Designing a nanobody against a Corynebacterium TetR family regulator

The nanobody covers a largely acidic helix face on its target, a TetR family transcriptional regulator from Corynebacterium. The site extends across the glycine-rich loop that follows and onto neighbouring helices.

Target sequence: MSKSGLIYHFPTRHELLIDCHKLCAERWEEELIGLSGGKTAEQLSPRQRYRATLESMGKNDPLIELLMSIHSQSHPDFQEVWKDVDRRWIPDPAGEDASVVLAMVIANGLWVHDHLTGRPLPPQRRRALIDVALGHLAE

Starting nanobody: QVQLVESGGGLVQAGGSLRLSCAASGIIVSSASMAWYRQDPGKQRALVARILRAGGTYYDDSVKGRFTISRDNAKNTVHLQMNSLKPEDTAVYYCNARKYSKEENYWGQGTQVTVSS

Backbone model:
């Protein structure tokens, strides 16, 4: 292992979980950039950022991605990892625009619906509901 | 310190080809989002092409089918193959590297591409 005076470091479970959240947050932002035609958040208007976020949330994610998102709320260190991506792509987190709030509530429902109810939405219905949510963003 | 060095620009006749290269140091091109931007006088830089960490590529509509972005991980370089060049493609081209976790953007010094009629 080591001689006197040498120190090695193995990640703790907590440090490994932080790295897992970093990877997930980076993958989510890469998805959002992809949904935006390769444009980054700073190249987009707030409405364009919300559109990418709604499209991402409206798809039927695997259960593990939902569980990771919930787990991120279990400790401030995990919350901090997601903070920058969230602020870049959801610029009104305080909910000051009622139309945006409604669209985001619909998107959250779509995101969790199949996992919580056990009754998967048909793909055509899911798409239609995403379009309803996008309609509230107008412009 | 992250450094991006573009090369391969120059003067070419319409219909010709150029290959731009971006040599990166201080950042691993396979771990970042890499892009080429163009800048016209008096305008903001505009996205030309992007290659995501996972390999997805995206192009401005004006260059689709003519330009190809790629990366060579062994040489830590990113390329823009520019075919069927038009006078409208004349601009300064910049290499861009973006890290995801802190939204850090790095830029090269730019390379001039001039397409003559």
């Amino acid at each position: 292992m080591s001689k006197s005076g040498l120190i090695y470091h193995f990640p703790t479970r907590h440090e490994l979980l932080i790295d897992c959240h970093k990877l997930c947050a980076e993958r989510w932002e890469e998805e959002l950039i992809g949904l935006s035609g390769g444009k980054t958040a700073e190249q987009l208007s707030p409405r364009q950022r919300y559109r990418a976020t709604l499209e991402s949330m409206g798809k039927n994610d695997p259960l593990i991605e939902l569980l990771m998102s919930i787990h991120s709320q279990s400790h401030p260190d995990f919350q901090e990892v997601w903070k920058d991506v969230d602020r870049r792509w959801i610029p009104d987190p305080a909910g000051e625009d009622a139309s945006v709030v409604l669209a985001m509530v619909i998107a959250n429902g779509l995101w969790v619906h199949d996992h919580l109810t056990g009754r998967p939405l048909p793909p055509q219905r899911r798409r239609a509901l995403i379009d309803v949510a996008l309609g509230h963003l107008a412009e | 310190q992250v450094q991006l060095v573009e090369s391969g620009g120059g003067l070419v006749q319409a219909g010709g080809s150029l290959r731009l290269s971006c040599a990166a140091s201080g950042i691993i091109v396979s771990s970042a989002s890499m892009a080429w931007y163009r800048q016209d006088p008096g305008k903001q830089r505009a996205l030309v092409a992007r290659i995501l960490r996972a390999g997805g590529t995206y192009y401005d509509d004006s260059v689709k089918g003519r330009f190809t972005i790629s990366r060579d991980n062994a040489k830590n370089t990113v390329h823009l193959q520019m075919n069927s060049l038009k006078p409208e493609d004349t601009a300064v081209y910049y290499c861009n590297a973006r890290k995801y976790s802190k939204e850090e953007n790095y830029w090269g010094q730019g390379t001039q591409v001039t397409v003559s009629s």

Numbering is sequential along each chain, with no antibody scheme. Initially, the binder's CDR2 lies against target E26, E30, I33 and the loop around G38. CDR3 shares that helix and reaches target E29, T40, E42 and R88, while framework Y37 meets target Q43.

All structures here are computed, and every effect on binding comes from a calculated interface score rather than an experiment. Each mutant is compared with its parent, the best design up to that point.

1. L to R at position 52, in CDR2, is predicted to be severely damaging. The leucine rests against target E30 and I33, whereas the arginine mutant cannot be placed reliably. Despite the acidic surroundings, a long, charged side chain probably suits the hydrophobic I33 poorly.

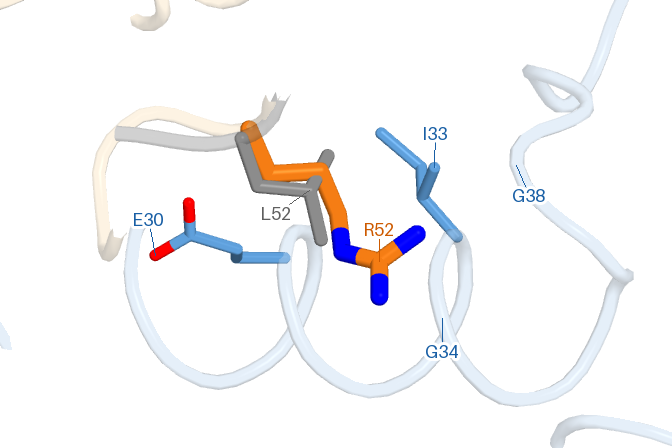
L to R at position 52, overlaid on the parent's pose, with the old side chain gray, the new one orange and target E30, I33, G34 and G38 blue. Dashes in these pictures mark polar contacts in a single prediction; only those that persist from model to model count as bonds in the text.

2. R to Y at position 98, in CDR3, comes out ahead in the prediction and becomes the parent. Arginine forms salt bridges with target E29 and E42 but sits near the positive R88. Tyrosine keeps the contact with target T40, lies against E29 and I33, and hydrogen bonds to E29. Elsewhere, the backbone of binder S101 gains a bond to target E29, and binder E103 loses its salt bridge to target R88. Ring packing combined with a hydrogen bond seems to outweigh the lost charge pairs.

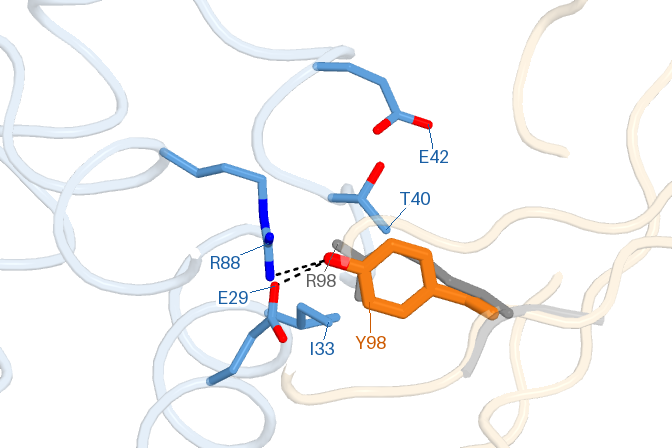
R to Y at position 98, with target E29, I33, T40, E42 and R88.

3. K to R at position 99, in CDR3, is predicted to be tolerated, without gain, so the parent stays. Neither side chain touches the target consistently, which probably explains the indifference.

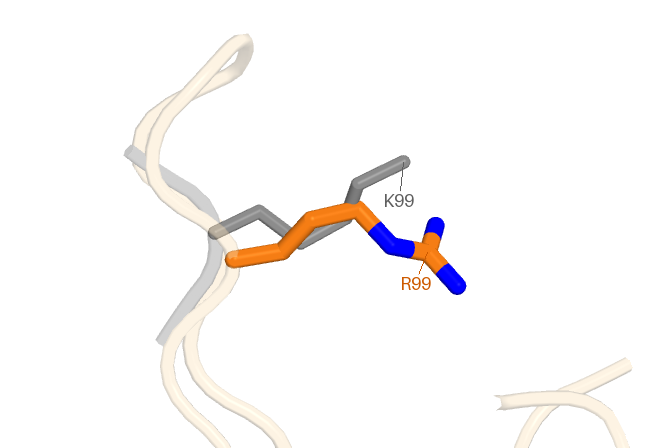
K to R at position 99, with no target residue near enough to draw.

4. With L to Y at position 52, predicted affinity is far lower. Leucine contacts target E30 in this parent, and the mutant has no dependable binding mode. Since arginine also fares badly, this CDR2 position may lack room for anything much larger or more polar than leucine.

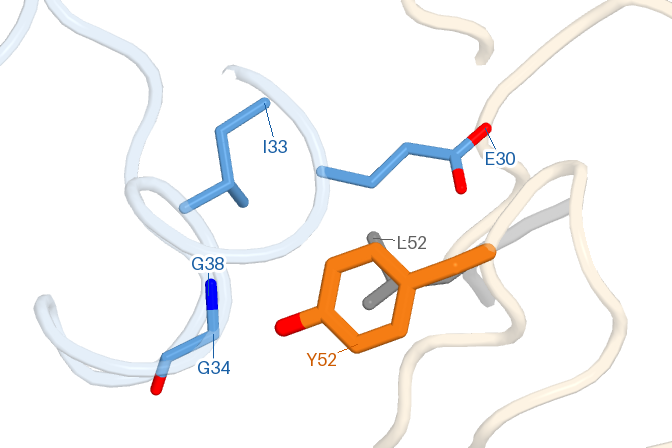
L to Y at position 52, with target E30, I33, G34 and G38.

5. R to L at position 50, in CDR2, is far inferior by the score. Arginine lies against target G38 and hydrogen bonds to its backbone. Leucine's side chain cannot make that bond, a plausible reason why no convincing complex emerges.

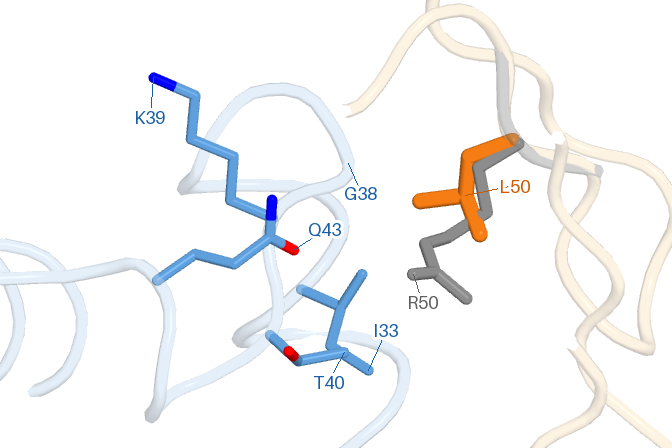
R to L at position 50, overlaid on the parent's pose, with target G38, K39, T40 and Q43.

6. Y to R at position 100, in CDR3, leaves predicted affinity about level and is not kept. Tyrosine spans target E26, E29, E30 and I33 and hydrogen bonds to E30, while arginine touches only E26. The backbone bonds from binder A54 and S101 also disappear. The contacts do not explain why these losses cost so little.

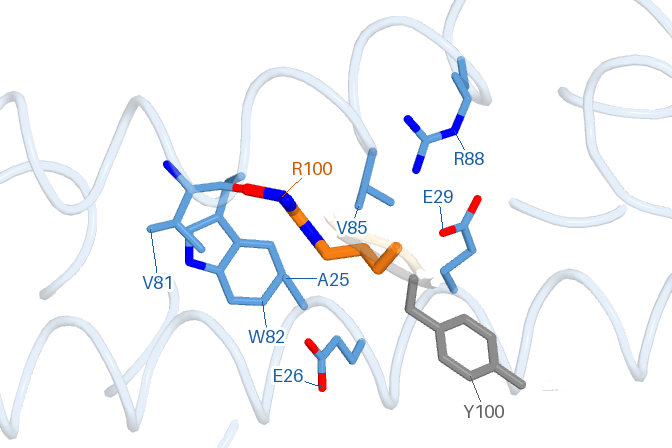
Y to R at position 100, with target residues including A25, E26, E29 and R88.

7. For Y to H at position 98, the predicted effect is negative. The smaller ring still touches target T40 but gives up I33 and E29, including the hydrogen bond. Binder S101 also loses its bond to target E29. Binder E103 regains its salt bridge with target R88, but that apparently cannot make up for the shorter reach.

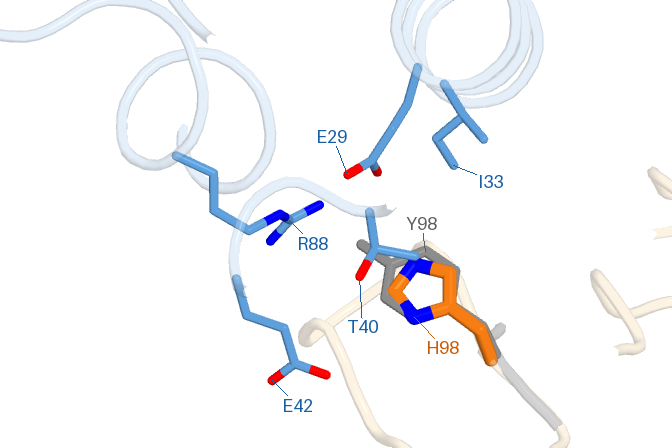
Y to H at position 98, with target E29, I33, T40, E42 and R88.

8. S to R at position 101, in CDR3, is predicted to be advantageous and is carried forward. Serine offers only a backbone hydrogen bond to target E29. Arginine keeps it, adds another to target R88, and stretches across K22, A25, V81 and V85. The salt bridge from binder E103 to target R88 also returns. The gain probably owes more to arginine's long stem covering a hydrophobic patch than to its charge, since target K22 is also positive.

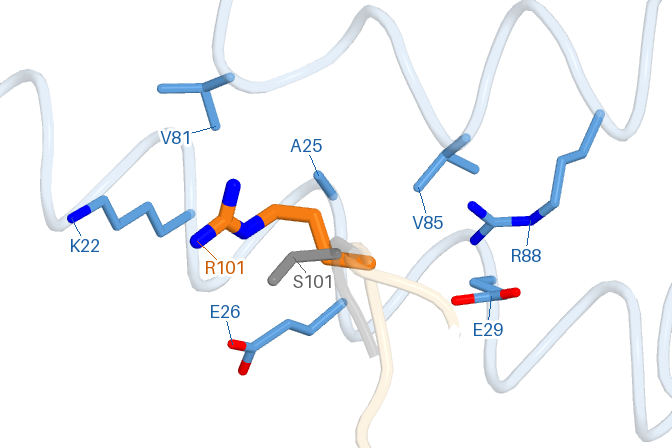
S to R at position 101, with target K22, A25, E29, V81, V85 and R88.

9. K to W at position 102, in CDR3, comes out far behind in the prediction. Lysine only grazes target D84 and R88. Tryptophan bonds to D84 through its own backbone, and binder Y100 gains hydrogen bonds, but binder L52, A54 and R101 lose contacts with target I33, E30 and A25, respectively. The bulky ring may shift the nanobody out of a better fit.

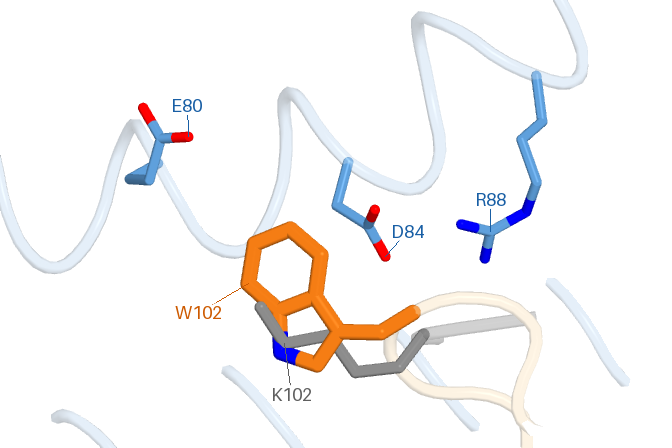
K to W at position 102, with target E80, D84 and R88.

10. R to T at position 53, in CDR2, lowers predicted affinity. Arginine forms salt bridges with target E26 and E30. Threonine retains the backbone bond to E30 and adds a side-chain bond to it, as does binder Y100. These neutral bonds seem an incomplete replacement for charge pairing.

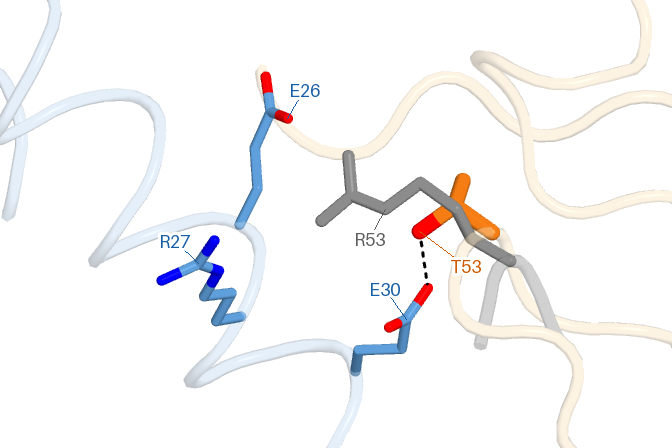
R to T at position 53, with target E26, R27 and E30.

11. The predicted effect of R to D at position 53 is strongly negative. The salt bridges and backbone bond vanish, aspartate sits beside the similarly charged target E30, and binder R101 loses touch with target A25. The order of positive over neutral over negative suggests that charge governs this position.

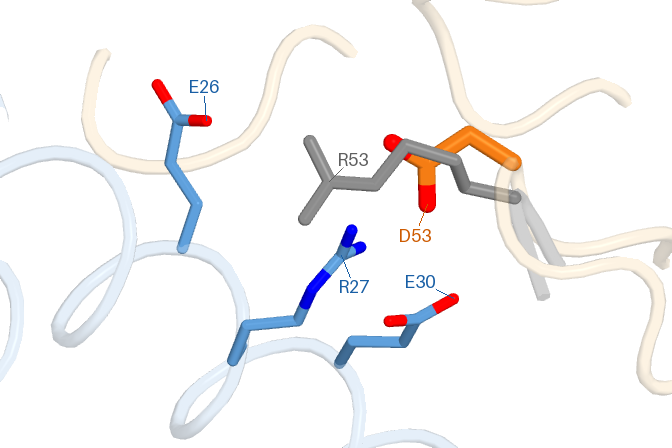
R to D at position 53, with target E26, R27 and E30.

12. Y to E at position 58, in CDR2, is predicted to be highly damaging. Tyrosine covers target G34, G37 and G38, while the mutant's placement is uncertain. Glycines leave backbone exposed for a flat ring to lie on, and glutamate probably covers it poorly while adding negative charge near an acidic surface.

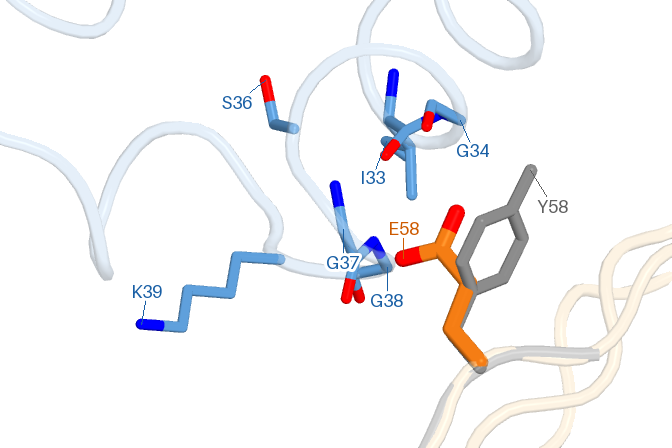
Y to E at position 58, overlaid on the parent's pose, with target G34, G37 and G38.

13. Y to F at position 98 is much inferior by the score. Phenylalanine preserves the packing against target E29, I33 and T40 but lacks the hydroxyl that bonds to E29. Binder L52 also loses target I33, although binder R101 gains a salt bridge to target E26. The hydroxyl therefore appears important. Why histidine, which also misses that bond, suffers less is unclear from the contacts.

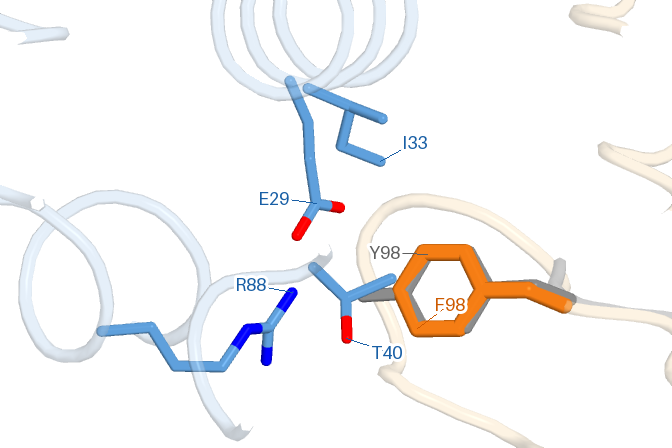
Y to F at position 98, with target E29, I33, T40 and R88.

14. R to N at position 50 gives far lower predicted affinity. Asparagine still touches target G38 but makes no hydrogen bond to its backbone. Together with the leucine mutant, this suggests the position needs a donor long enough to make that bond.

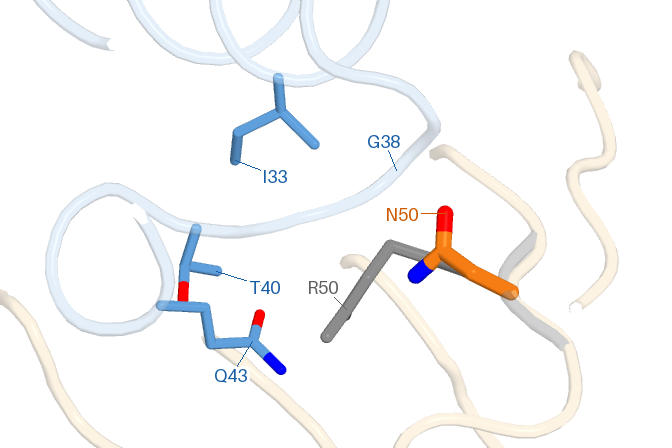
R to N at position 50, with target I33, G38, T40 and Q43.

15. Y to T at position 100 is about even by the score, so tyrosine stays. Threonine keeps target E29 but gives up E26, E30 and I33, and binder A54 loses its bond to target E30. Binder R53 now rests against target E30, and binder R101 forms a salt bridge with target E26, which may compensate. As with the arginine mutant, the ring seems dispensable despite its broad contact.

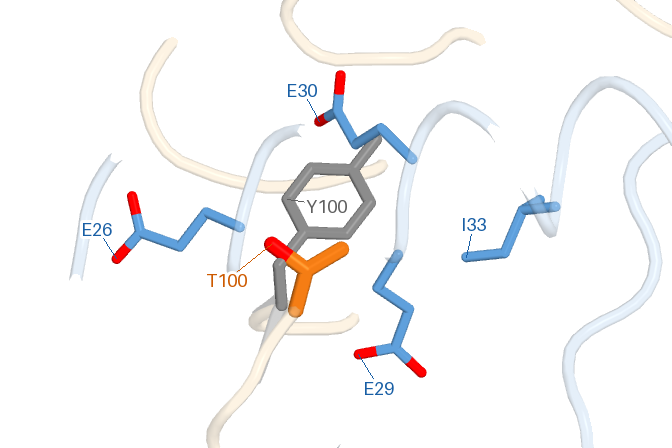
Y to T at position 100, with target E26, E29, E30 and I33.

16. With E to G at position 103, in CDR3, predicted affinity is higher, and the mutant becomes the parent. Glutamate forms a salt bridge with target R88 but lies near the negative E42. Glycine only brushes R88, which now bonds to the backbone of binder K102. Relief of repulsion, perhaps helped by glycine's backbone freedom, may be worth more than the salt bridge.

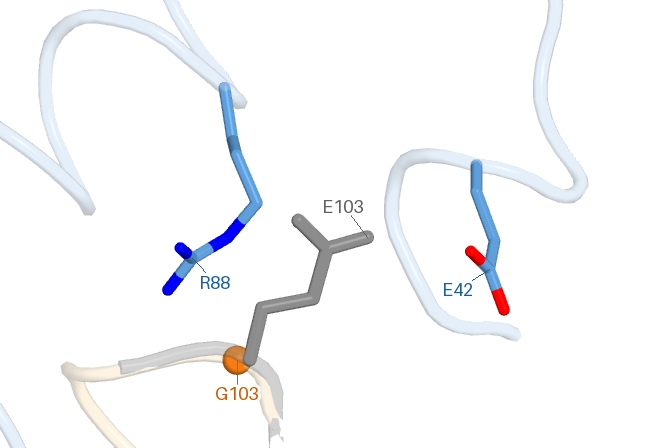
E to G at position 103, with target E42 and R88.

17. N to Y at position 105, in CDR3, is neutral in the prediction and is not adopted. Both residues hydrogen bond to target E42, and tyrosine also bonds to and leans on T40. The contacts leave the lack of benefit unexplained.

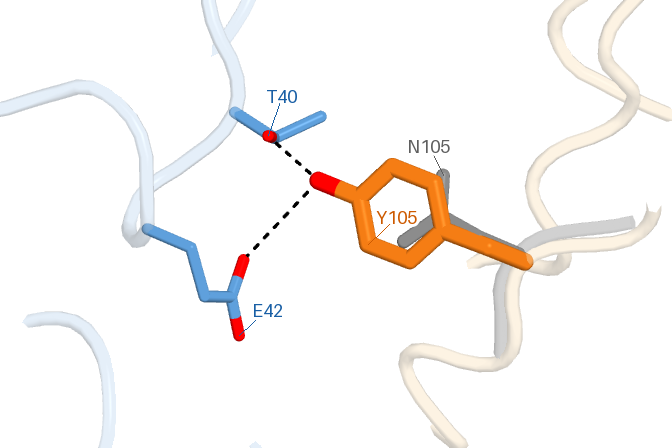
N to Y at position 105, with target T40 and E42.

The best design combines three substitutions, all in CDR3: R to Y at position 98, S to R at position 101 and E to G at position 103. It is far superior to the start by the score, and its interface is modelled with confidence.

Final nanobody: QVQLVESGGGLVQAGGSLRLSCAASGIIVSSASMAWYRQDPGKQRALVARILRAGGTYYDDSVKGRFTISRDNAKNTVHLQMNSLKPEDTAVYYCNAYKYRKGENYWGQGTQVTVSS

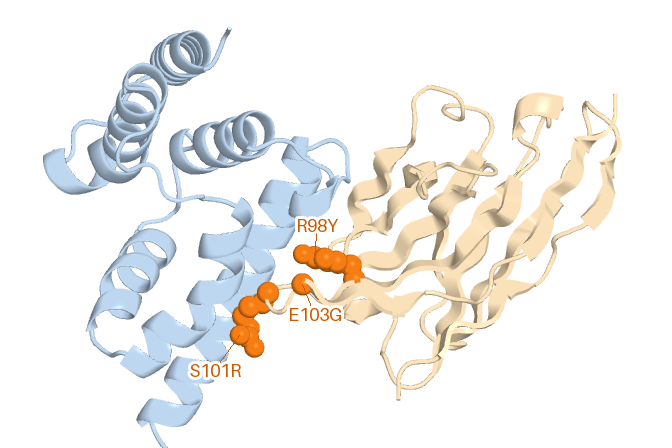
The final complex, with the target pale blue, the binder pale orange and the side chains that differ from the start as orange spheres.

Against this target, the predictions favor a CDR2 with a long hydrogen bond donor at position 50 for the target's G38 backbone, a compact hydrophobic residue at 52 beside target I33, a positive charge at 53 for target E26 and E30, and an aromatic ring at 58 over the target's glycines. In CDR3, they favor tyrosine at 98, with its hydroxyl reaching target E29, a long side chain such as arginine at 101 across target A25, V81 and V85, and glycine over glutamate at 103, near target E42. Binder positions 99, 100 and 105 tolerate the substitutions tried. The predictions argue against shortening the side chain at 50, enlarging those at 52 or 102, placing acids at 53 or 58, and removing the hydroxyl at 98.